Scientist: The target is a DUF5678 domain-containing protein from a Clostridia bacterium: MAWVTTEFEGGGKVMAVELTAVQKARKVQFANRRWFDDHLDELIAKYPGQVIAVHGDNVVAISSSNALRPEVQYREVVEQVQGKYDLDEVMITMVNREPVWNVWFPKKAE

The starting nanobody, numbered sequentially along its chain: EVQLVESGGGLVQAGGSLRLSCVASGILSNNYYIAWYRQPPGNERDWVATIMNNEIRFADSVKGRFTVSRDNAKNTLYLQMNSLEPEDTATYYCWDFIRNIWGQGTLVTVSS

A model of the two together, with the target as the first chain:
């Protein structure tokens, strides 16, 4: 397990955190994004305009309808995955060709 | 811990403008998943706008009159409300719909 010390912009020091956990989460999220991008045509055909959660090369949660407002859809998907997955390792996104930013639950202690 | 604080509400005459702020403390990223809702006196909360980082959607009743902007250095989203009408009178709330955190609200009163 590697430790790092980083400083906040603004002059504070951040306590060293479990670097491997942060590195792991970032690595998992890059893999999730790559899988999503590689399968986007299929995902659009299956889940057009819905919010999904991606983990481990799978869709692990899906909003109930693309007719719901996006914030409701995101809440549905978060509720399906919280407690089952580390949210730092799940990619939650709306399925469309104009990508919105991934939903991550960043931890700010480093 | 994430907290949301709305501000900028007040009394304004019909046709006027007002800018509300939603300050998100404890969020250190530029990724905003925030919705604006409003609660008219004696009524249920109504949807106003949803911000999904780079995408913004508005309720039909406010399209063309309301806009959203951000100041990432201050962790702040702004709701610019123009051409205000008495029907816009409400307490306005911001909601982080990922973390399920609501602000306490800011009152907007539009007089005729």
């Amino acid at each position: 397990m590697a430790w790092v010390t980083t400083e906040f912009e603004g002059g504070g020091k951040v306590m060293a955190v479990e670097l491997t956990a942060v590195q792991k989460a970032r690595k998992v999220q890059f893999a999730n994004r790559r899988w999503f991008d590689d399968h986007l045509d299929e995902l659009i055909a299956k889940y057009p305009g819905q919010v999904i959660a991606v983990h481990g090369d799978n869709v692990v949660a899906i909003s109930s309808s693309n007719a719901l407002r996006p914030e409701v859809q995101y809440r549905e998907v978060v509720e399906q995955v919280q407690g089952k997955y580390d949210l730092d390792e799940v990619m939650i996104t709306m399925v469309n060709r104009e990508p919105v930013w991934n939903v991550w639950f960043p931890k700010k202690a480093e | 811990e994430v907290q949301l604080v709305e501000s900028g509400g007040g009394l304004v005459q019909a046709g006027g403008s007002l800018r509300l702020s939603c300050v998100a403390s404890g969020i250190l990223s530029n990724n905003y998943y925030i919705a604006w809702y409003r609660q008219p006196p004696g009524n249920e909360r109504d949807w106003v706008a949803t911000i999904m980082n780079n995408e913004i959607r508005f309720a039909d009743s406010v399209k063309g009159r309301f806009t959203v902007s951000r100041d990432n250095a201050k962790n702040t989203l702004y709701l610019q409300m123009n051409s205000l009408e008495p029907e816009d009178t409400a307490t306005y709330y911001c909601w982080d719909f990922i973390r399920n955190i609501w602000g306490q609200g800011t009152l907007v009163t539009v007089s005729s």

All structures and binding outcomes here are computed predictions, not measurements.

Where does the variant with valine in place of the binder's Ile98, in CDR3, stand against the starting design?

Colleague: About level in predicted binding, so the starting design remains the parent. Ile98 packs against target Tyr74, Val103 and Phe105, and its backbone hydrogen-bonds to Arg75. The shorter valine meets target Ile92 instead, in a different pose.

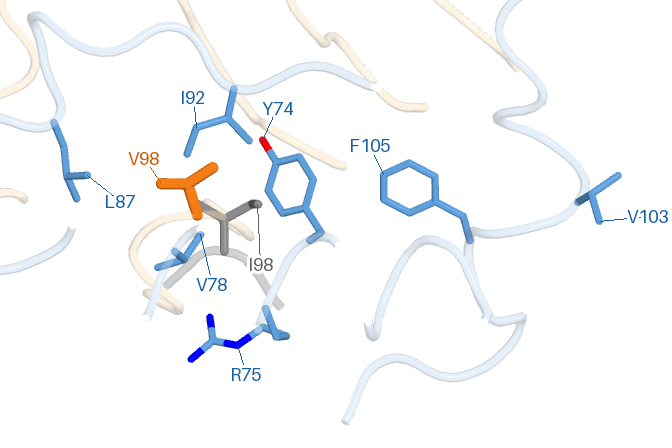
Valine in place of Ile98 near target Tyr74, Arg75 and Ile92, with the old side chain gray, the new one orange and target residues blue. Each close-up shows one of several predicted models, with close polar atoms joined by dashes; a bond that most other predictions lack is treated as absent in the text.

Scientist: Is binding predicted to improve with aspartate in place of Ser29 and glutamate in place of Tyr33, both in CDR1, plus serine in place of Arg57 in CDR2?

Colleague: No, it is predicted worse, and the pose changes. Tyr33 lies against target Tyr74 and Val103 and hydrogen-bonds to the Asn102 backbone; glutamate keeps no stable contact. Arg57 rests on target Pro70, whereas serine only grazes Arg69 and Glu71. Position 29 makes no lasting contact either way.

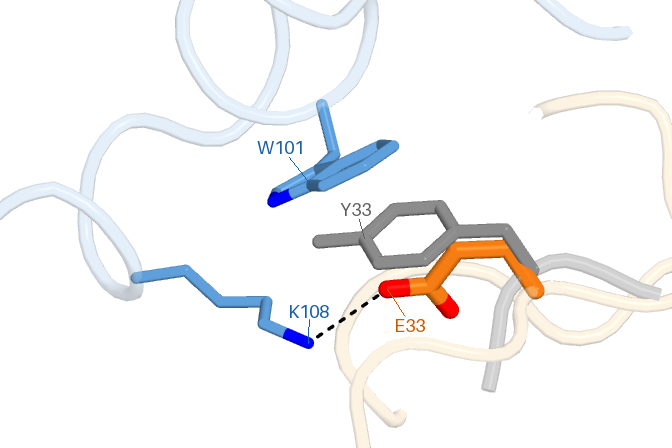
Glutamate in place of Tyr33 with target Trp101 and Lys108, the parent overlaid on the new pose.

Scientist: What happens to affinity with leucine in place of Tyr33, glutamine in place of CDR2's Met52 and glutamine in place of CDR3's Arg99?

Colleague: Predicted affinity falls sharply, with no reliable pose. In the parent, Met52 touches target Pro70 and Arg99 touches Phe105. Leucine lacks tyrosine's ring and hydroxyl, but the mutations' effects can't be separated.

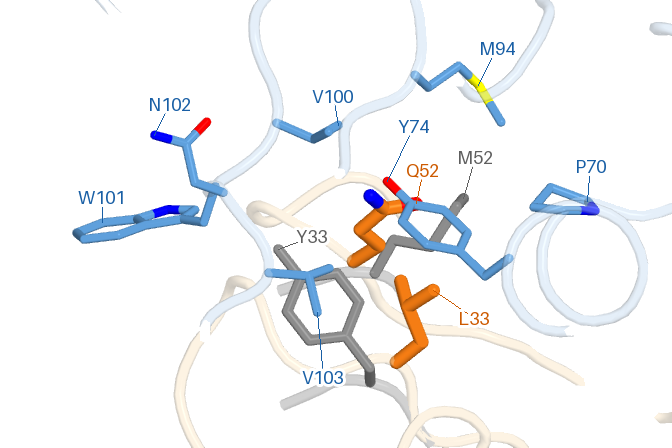
Leucine in place of Tyr33 and glutamine in place of Met52, on the parent's pose near target Pro70 and Tyr74.

Scientist: Where does leucine in place of Ser29 leave the binder?

Colleague: Far behind the parent in predicted binding, without a dependable pose. Ser29 has no steady hold on the target, so contacts don't explain this.

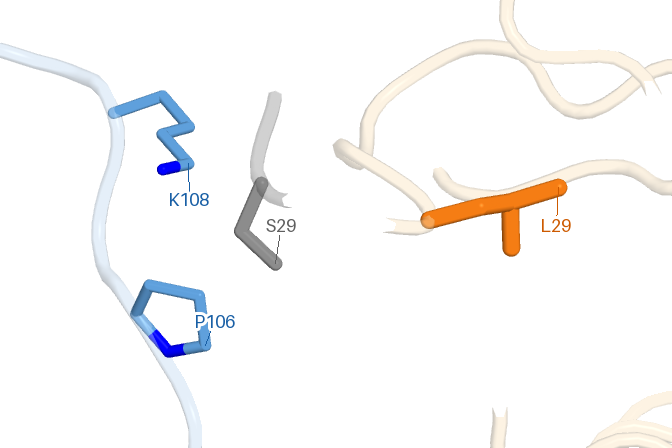
Leucine in place of Ser29, on the parent's pose near target Pro106 and Lys108.

Scientist: Is the prediction better with isoleucine in place of Tyr33, valine in place of CDR2's Thr50 and phenylalanine in place of Arg99?

Colleague: No, much worse, and the pose is uncertain. Thr50 hydrogen-bonds to target Glu71, and valine has a similar shape but no hydroxyl. That may matter, alongside losing the Tyr33 ring and altering the contact with target Phe105.

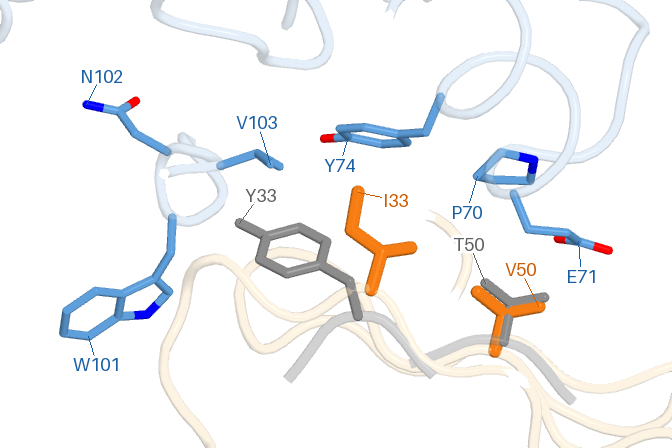
Isoleucine in place of Tyr33 and valine in place of Thr50, on the parent's pose near target Glu71 and Tyr74.

Scientist: How does affinity respond to methionine in place of Tyr33, isoleucine in place of CDR2's Asn54 and glutamine in place of CDR3's Phe97?

Colleague: It is predicted to drop steeply, with no trustworthy pose. Asn54 sits against target Trp101. Phe97 packs against target Glu71, Tyr74 and Arg75, with a backbone hydrogen bond to Arg75. Removing both aromatic rings plausibly strips away packing around target Tyr74.

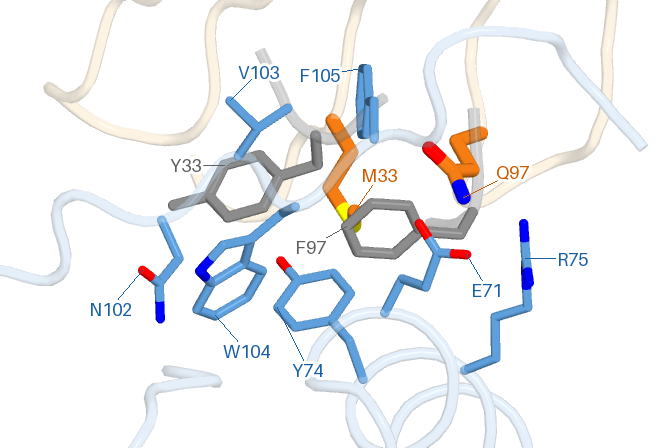
Methionine in place of Tyr33 and glutamine in place of Phe97, near target Glu71, Tyr74 and Arg75.

Scientist: Where does the binder stand with phenylalanine in place of CDR1's Gly26, glutamine in place of Asn54 and histidine in place of CDR3's Asn100?

Colleague: Far behind in the predictions, with no settled pose. Gly26 has no regular target contact, while Asn54 meets target Trp101 and Asn100 meets Arg75. Each replacement is larger, so crowding is possible.

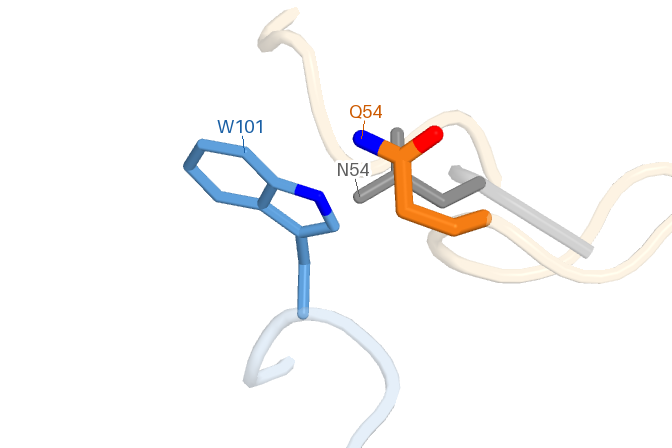
Glutamine in place of Asn54, on the parent's pose beside target Trp101.

Scientist: Does predicted binding improve with glycine in place of CDR2's Asn53, valine in place of Asn54 and histidine in place of Phe97?

Colleague: No, it is far worse, and no convincing pose emerges. Both asparagines lean on target Trp101 in the parent. Histidine keeps a ring at 97, but a smaller, more polar one that may suit target Tyr74 less well.

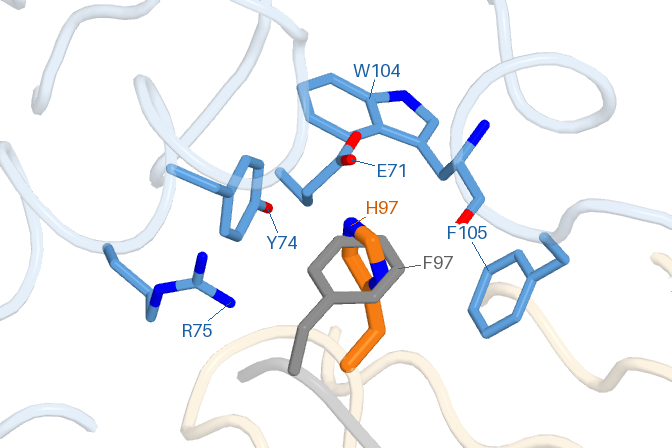
Histidine in place of Phe97, near target Glu71, Tyr74 and Arg75.

Scientist: What does tyrosine in place of Gly26 do to affinity?

Colleague: Predicted affinity falls, and the pose is unreliable. No contact is there to lose, though glycine may allow a loop shape that larger residues resist.

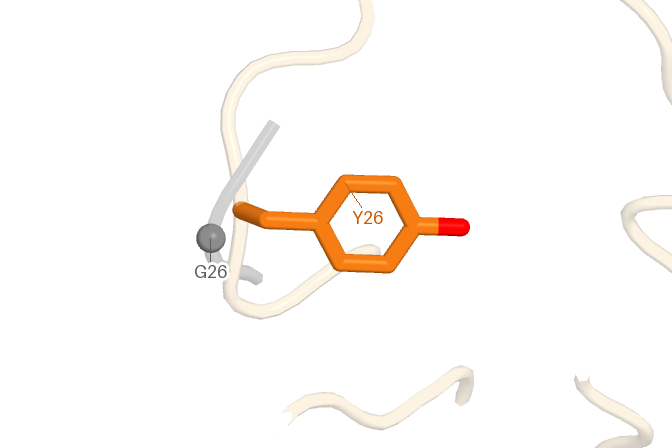
Tyrosine in place of Gly26 on the parent's pose, with no target residue close enough to draw.

Scientist: How does the variant compare with phenylalanine in place of CDR1's Leu28, asparagine in place of Ser29 and glycine in place of Phe97?

Colleague: It is predicted far behind the parent, with no clear pose. Leu28 and Ser29 make no steady contacts. Glycine removes the whole side chain lying against target Glu71, Tyr74 and Arg75, a likely cost, although the CDR1 mutations could contribute.

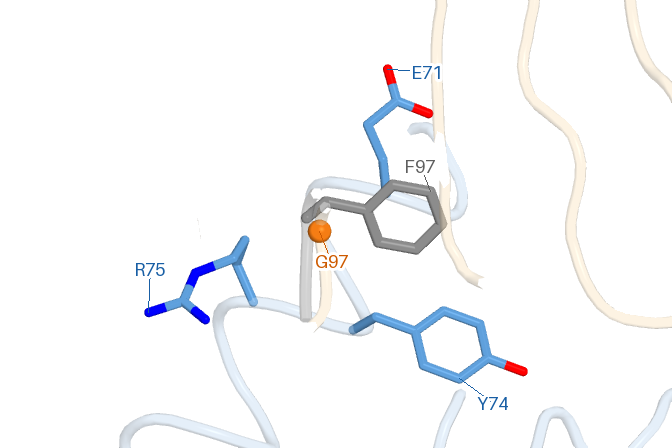
Glycine in place of Phe97, on the parent's pose near target Glu71, Tyr74 and Arg75.

Scientist: Is the variant with asparagine in place of Glu55, in CDR2, predicted to bind better?

Colleague: Yes, and it becomes the parent. Glu55 packs against target Val100, while asparagine only brushes Asn96 in a shifted pose. That contact hardly explains the gain; perhaps removing a charge from beside a nonpolar residue helps.

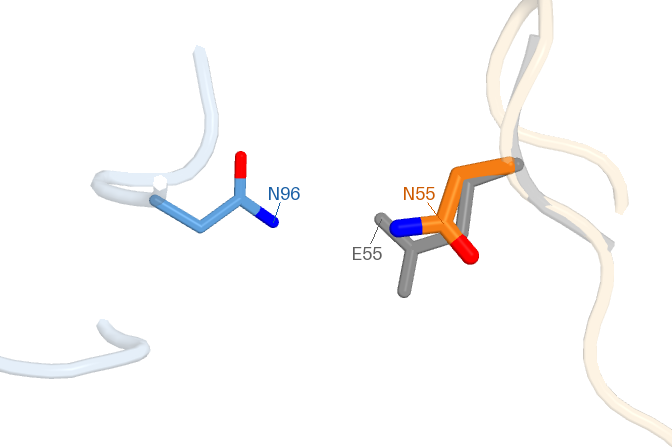
Asparagine in place of Glu55 near target Asn96, the earlier binder overlaid on the new pose.

Scientist: What happens with glutamine in place of that Asn55, tryptophan in place of Arg57 and aspartate in place of Phe97?

Colleague: Predicted affinity plunges, leaving no credible pose. The mutations add bulk near target Asn96 and Pro70. Aspartate also puts a negative charge where a ring met target Glu71, which could be repulsive.

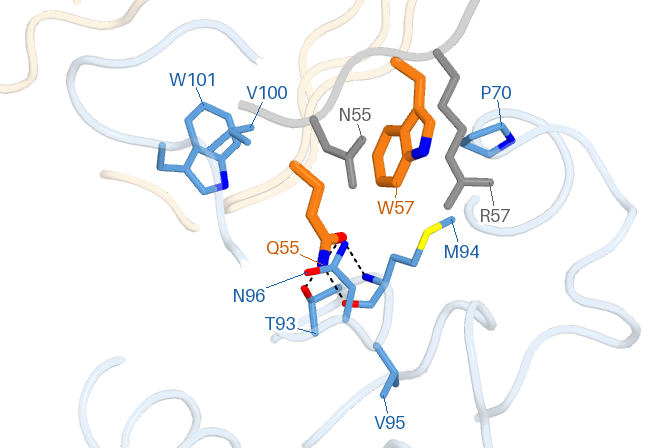
Glutamine in place of Asn55 and tryptophan in place of Arg57, near target Pro70, Met94 and Asn96.

Scientist: Where does valine in place of Ile98 stand on this parent?

Colleague: Far behind in predicted binding. Both side chains touch target Tyr74 and Val78, but with valine the pose changes and the backbone hydrogen bond to target Arg75 disappears. This mutation was about neutral earlier, so its effect seems to depend on context.

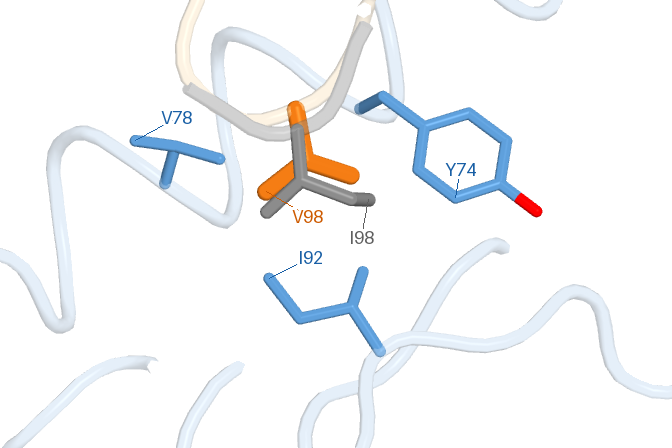
Valine in place of Ile98 near target Tyr74, Val78 and Ile92, the parent overlaid on the new pose.

Scientist: Is the prediction better with phenylalanine in place of Tyr33, tryptophan in place of Asn54 and tyrosine in place of Arg99?

Colleague: No, far worse. In a different pose, Phe33 keeps target Tyr74 and adds Val78 and Ile92, while Tyr99 rests on Arg75, which Arg99 only skimmed. Position 54 leaves target Phe105 for Trp3, Ala25, Gln29 and Asp88. Extra contacts need not mean a better fit.

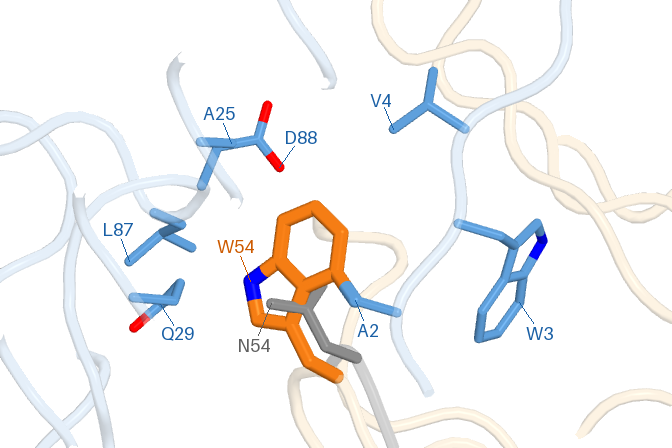
Tryptophan in place of Asn54 near target Trp3, Ala25, Gln29 and Asp88, the parent overlaid on the new pose.

Scientist: What happens to affinity with tryptophan in place of Met52, glutamine in place of Arg57 and valine in place of Ile98?

Colleague: Predicted affinity rises, and all of these mutations carry forward. Trp52 keeps methionine's contacts with target Pro70 and Tyr74 and reaches Met94, a nonpolar patch that plausibly suits a broad ring. Gln57 merely grazes target Pro70. Val98 loses the packing on target Tyr74 and Val78 but keeps the backbone bond to Arg75. Binder Tyr37 also stops packing on target Glu71. Tryptophan is a tempting explanation, but no variant isolates it.

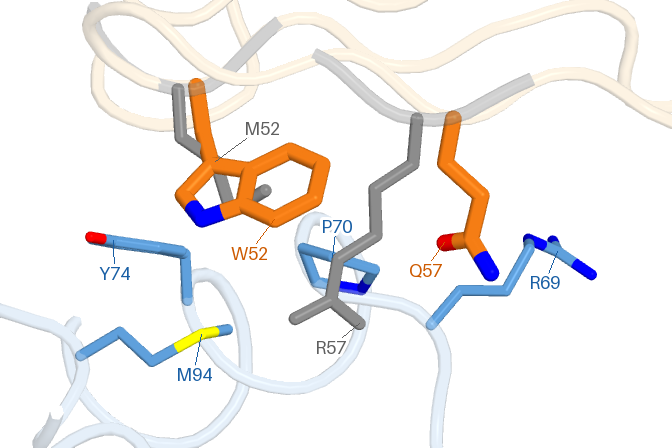
Tryptophan in place of Met52 and glutamine in place of Arg57, near target Pro70, Tyr74 and Met94.

Scientist: Against that parent, where do leucine in place of Tyr33, phenylalanine in place of CDR2's Ile56 and leucine in place of Phe97 leave the binder?

Colleague: Far behind in the predictions, with no firm pose. Ile56 packs on target Trp104, where phenylalanine may fit poorly. The leucines stay hydrophobic but can't offer target Tyr74 the flat rings it had.

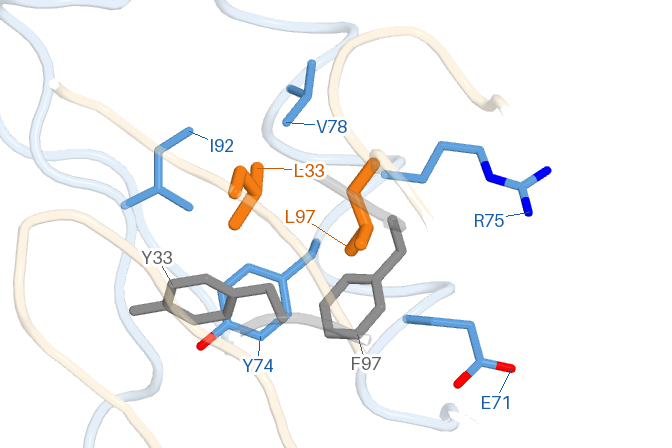
Leucines in place of Phe97 and Tyr33, near target Glu71, Tyr74 and Arg75.

Scientist: Is binding predicted to improve with tyrosine in place of CDR1's Ala35, isoleucine in place of Asn54 and glutamate in place of Phe97?

Colleague: No, it is much worse, and the pose is unresolved. Little Ala35 sits against target Glu71, so tyrosine could crowd that residue while glutamate repels it. The mutation at 54 also alters the contact with target Trp101.

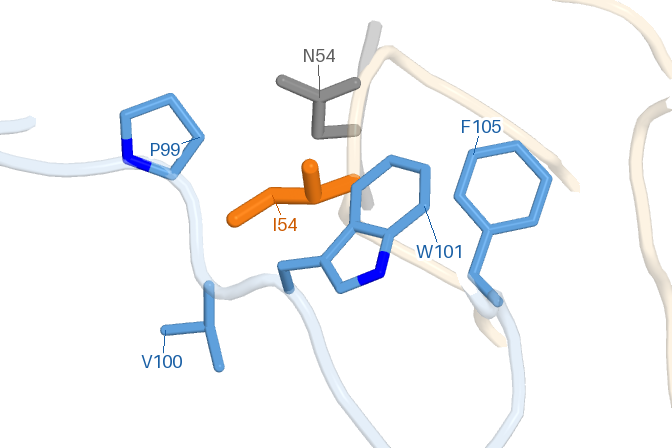
Isoleucine in place of Asn54, on the parent's pose near target Pro99, Trp101 and Phe105.

Scientist: What does isoleucine in place of Phe97 do by itself?

Colleague: Predicted affinity falls steeply, with no reliable pose. Hydrophobicity alone seems insufficient against target Glu71, Tyr74 and Arg75; phenylalanine's size and flat shape probably matter.

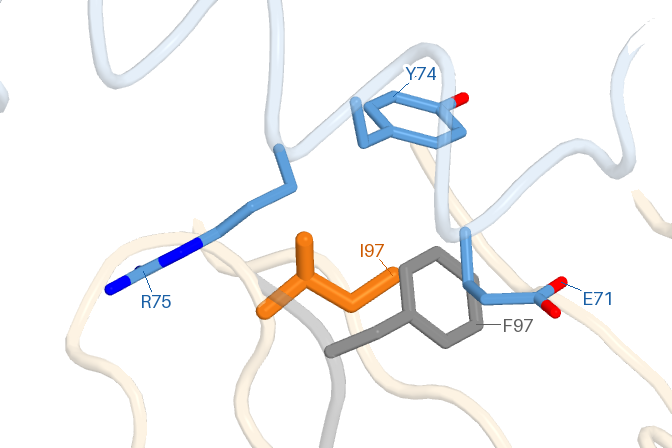
Isoleucine in place of Phe97, near target Glu71, Tyr74 and Arg75.

Scientist: Where does tyrosine in place of Gln57 stand?

Colleague: Far behind the parent in predicted binding. Tyrosine packs on target Pro70, which glutamine scarcely reaches, and the pose shifts. Binder Trp52 gains target Val51 and Thr93, and Val98 gains Tyr74, but binder Tyr33 loses Tyr74. That loss may outweigh the additions.

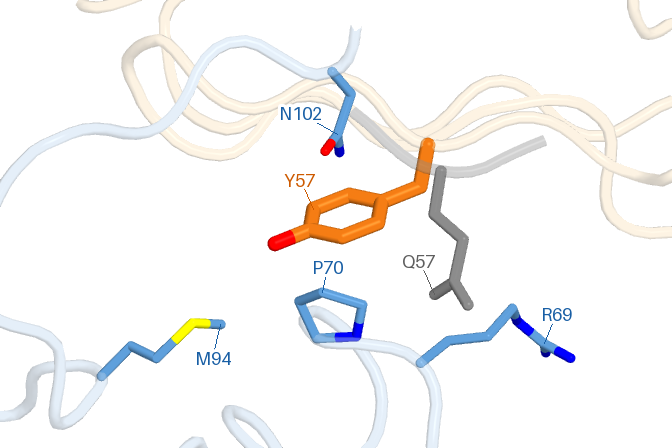
Tyrosine in place of Gln57, near target Arg69, Pro70 and Met94.

Scientist: Which design is best overall?

Colleague: The one carrying Trp52, Asn55, Gln57 and Val98. It is predicted to bind far better than the start, with moderate confidence in its interface: EVQLVESGGGLVQAGGSLRLSCVASGILSNNYYIAWYRQPPGNERDWVATIWNNNIQFADSVKGRFTVSRDNAKNTLYLQMNSLEPEDTATYYCWDFVRNIWGQGTLVTVSS

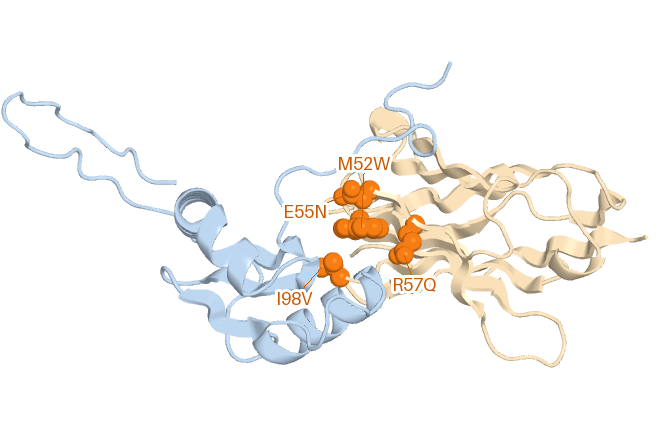
The final complex, with the target pale blue, the binder pale orange and side chains differing from the start as orange spheres.

Scientist: So what does this target want from a binder?

Colleague: The predictions favor aromatic packing along the target's helix from Pro70 to Arg75. Binder Phe97 has the clearest support, with Tyr33 and Trp52 also meeting target Tyr74, and Trp95 lying against Glu71 and Arg75.

Polar groups complete that core in the model. Binder Tyr37 and Thr50 hydrogen-bond to target Glu71, Tyr37 also to Arg69, and the backbones of 97 and 98 to Arg75, while Ala35 stays small. At the edge, neutral asparagine is favored over glutamate at binder position 55, and Asn54, Asn55 and Ile56 meet target Trp101, Pro99 and Trp104 respectively.

The predictions argue against replacing binder Phe97, putting a large ring at 57, or adding bulk at 26 or 29. Replacing Tyr33 or Asn54 also looks risky, though that evidence comes only from combined mutations.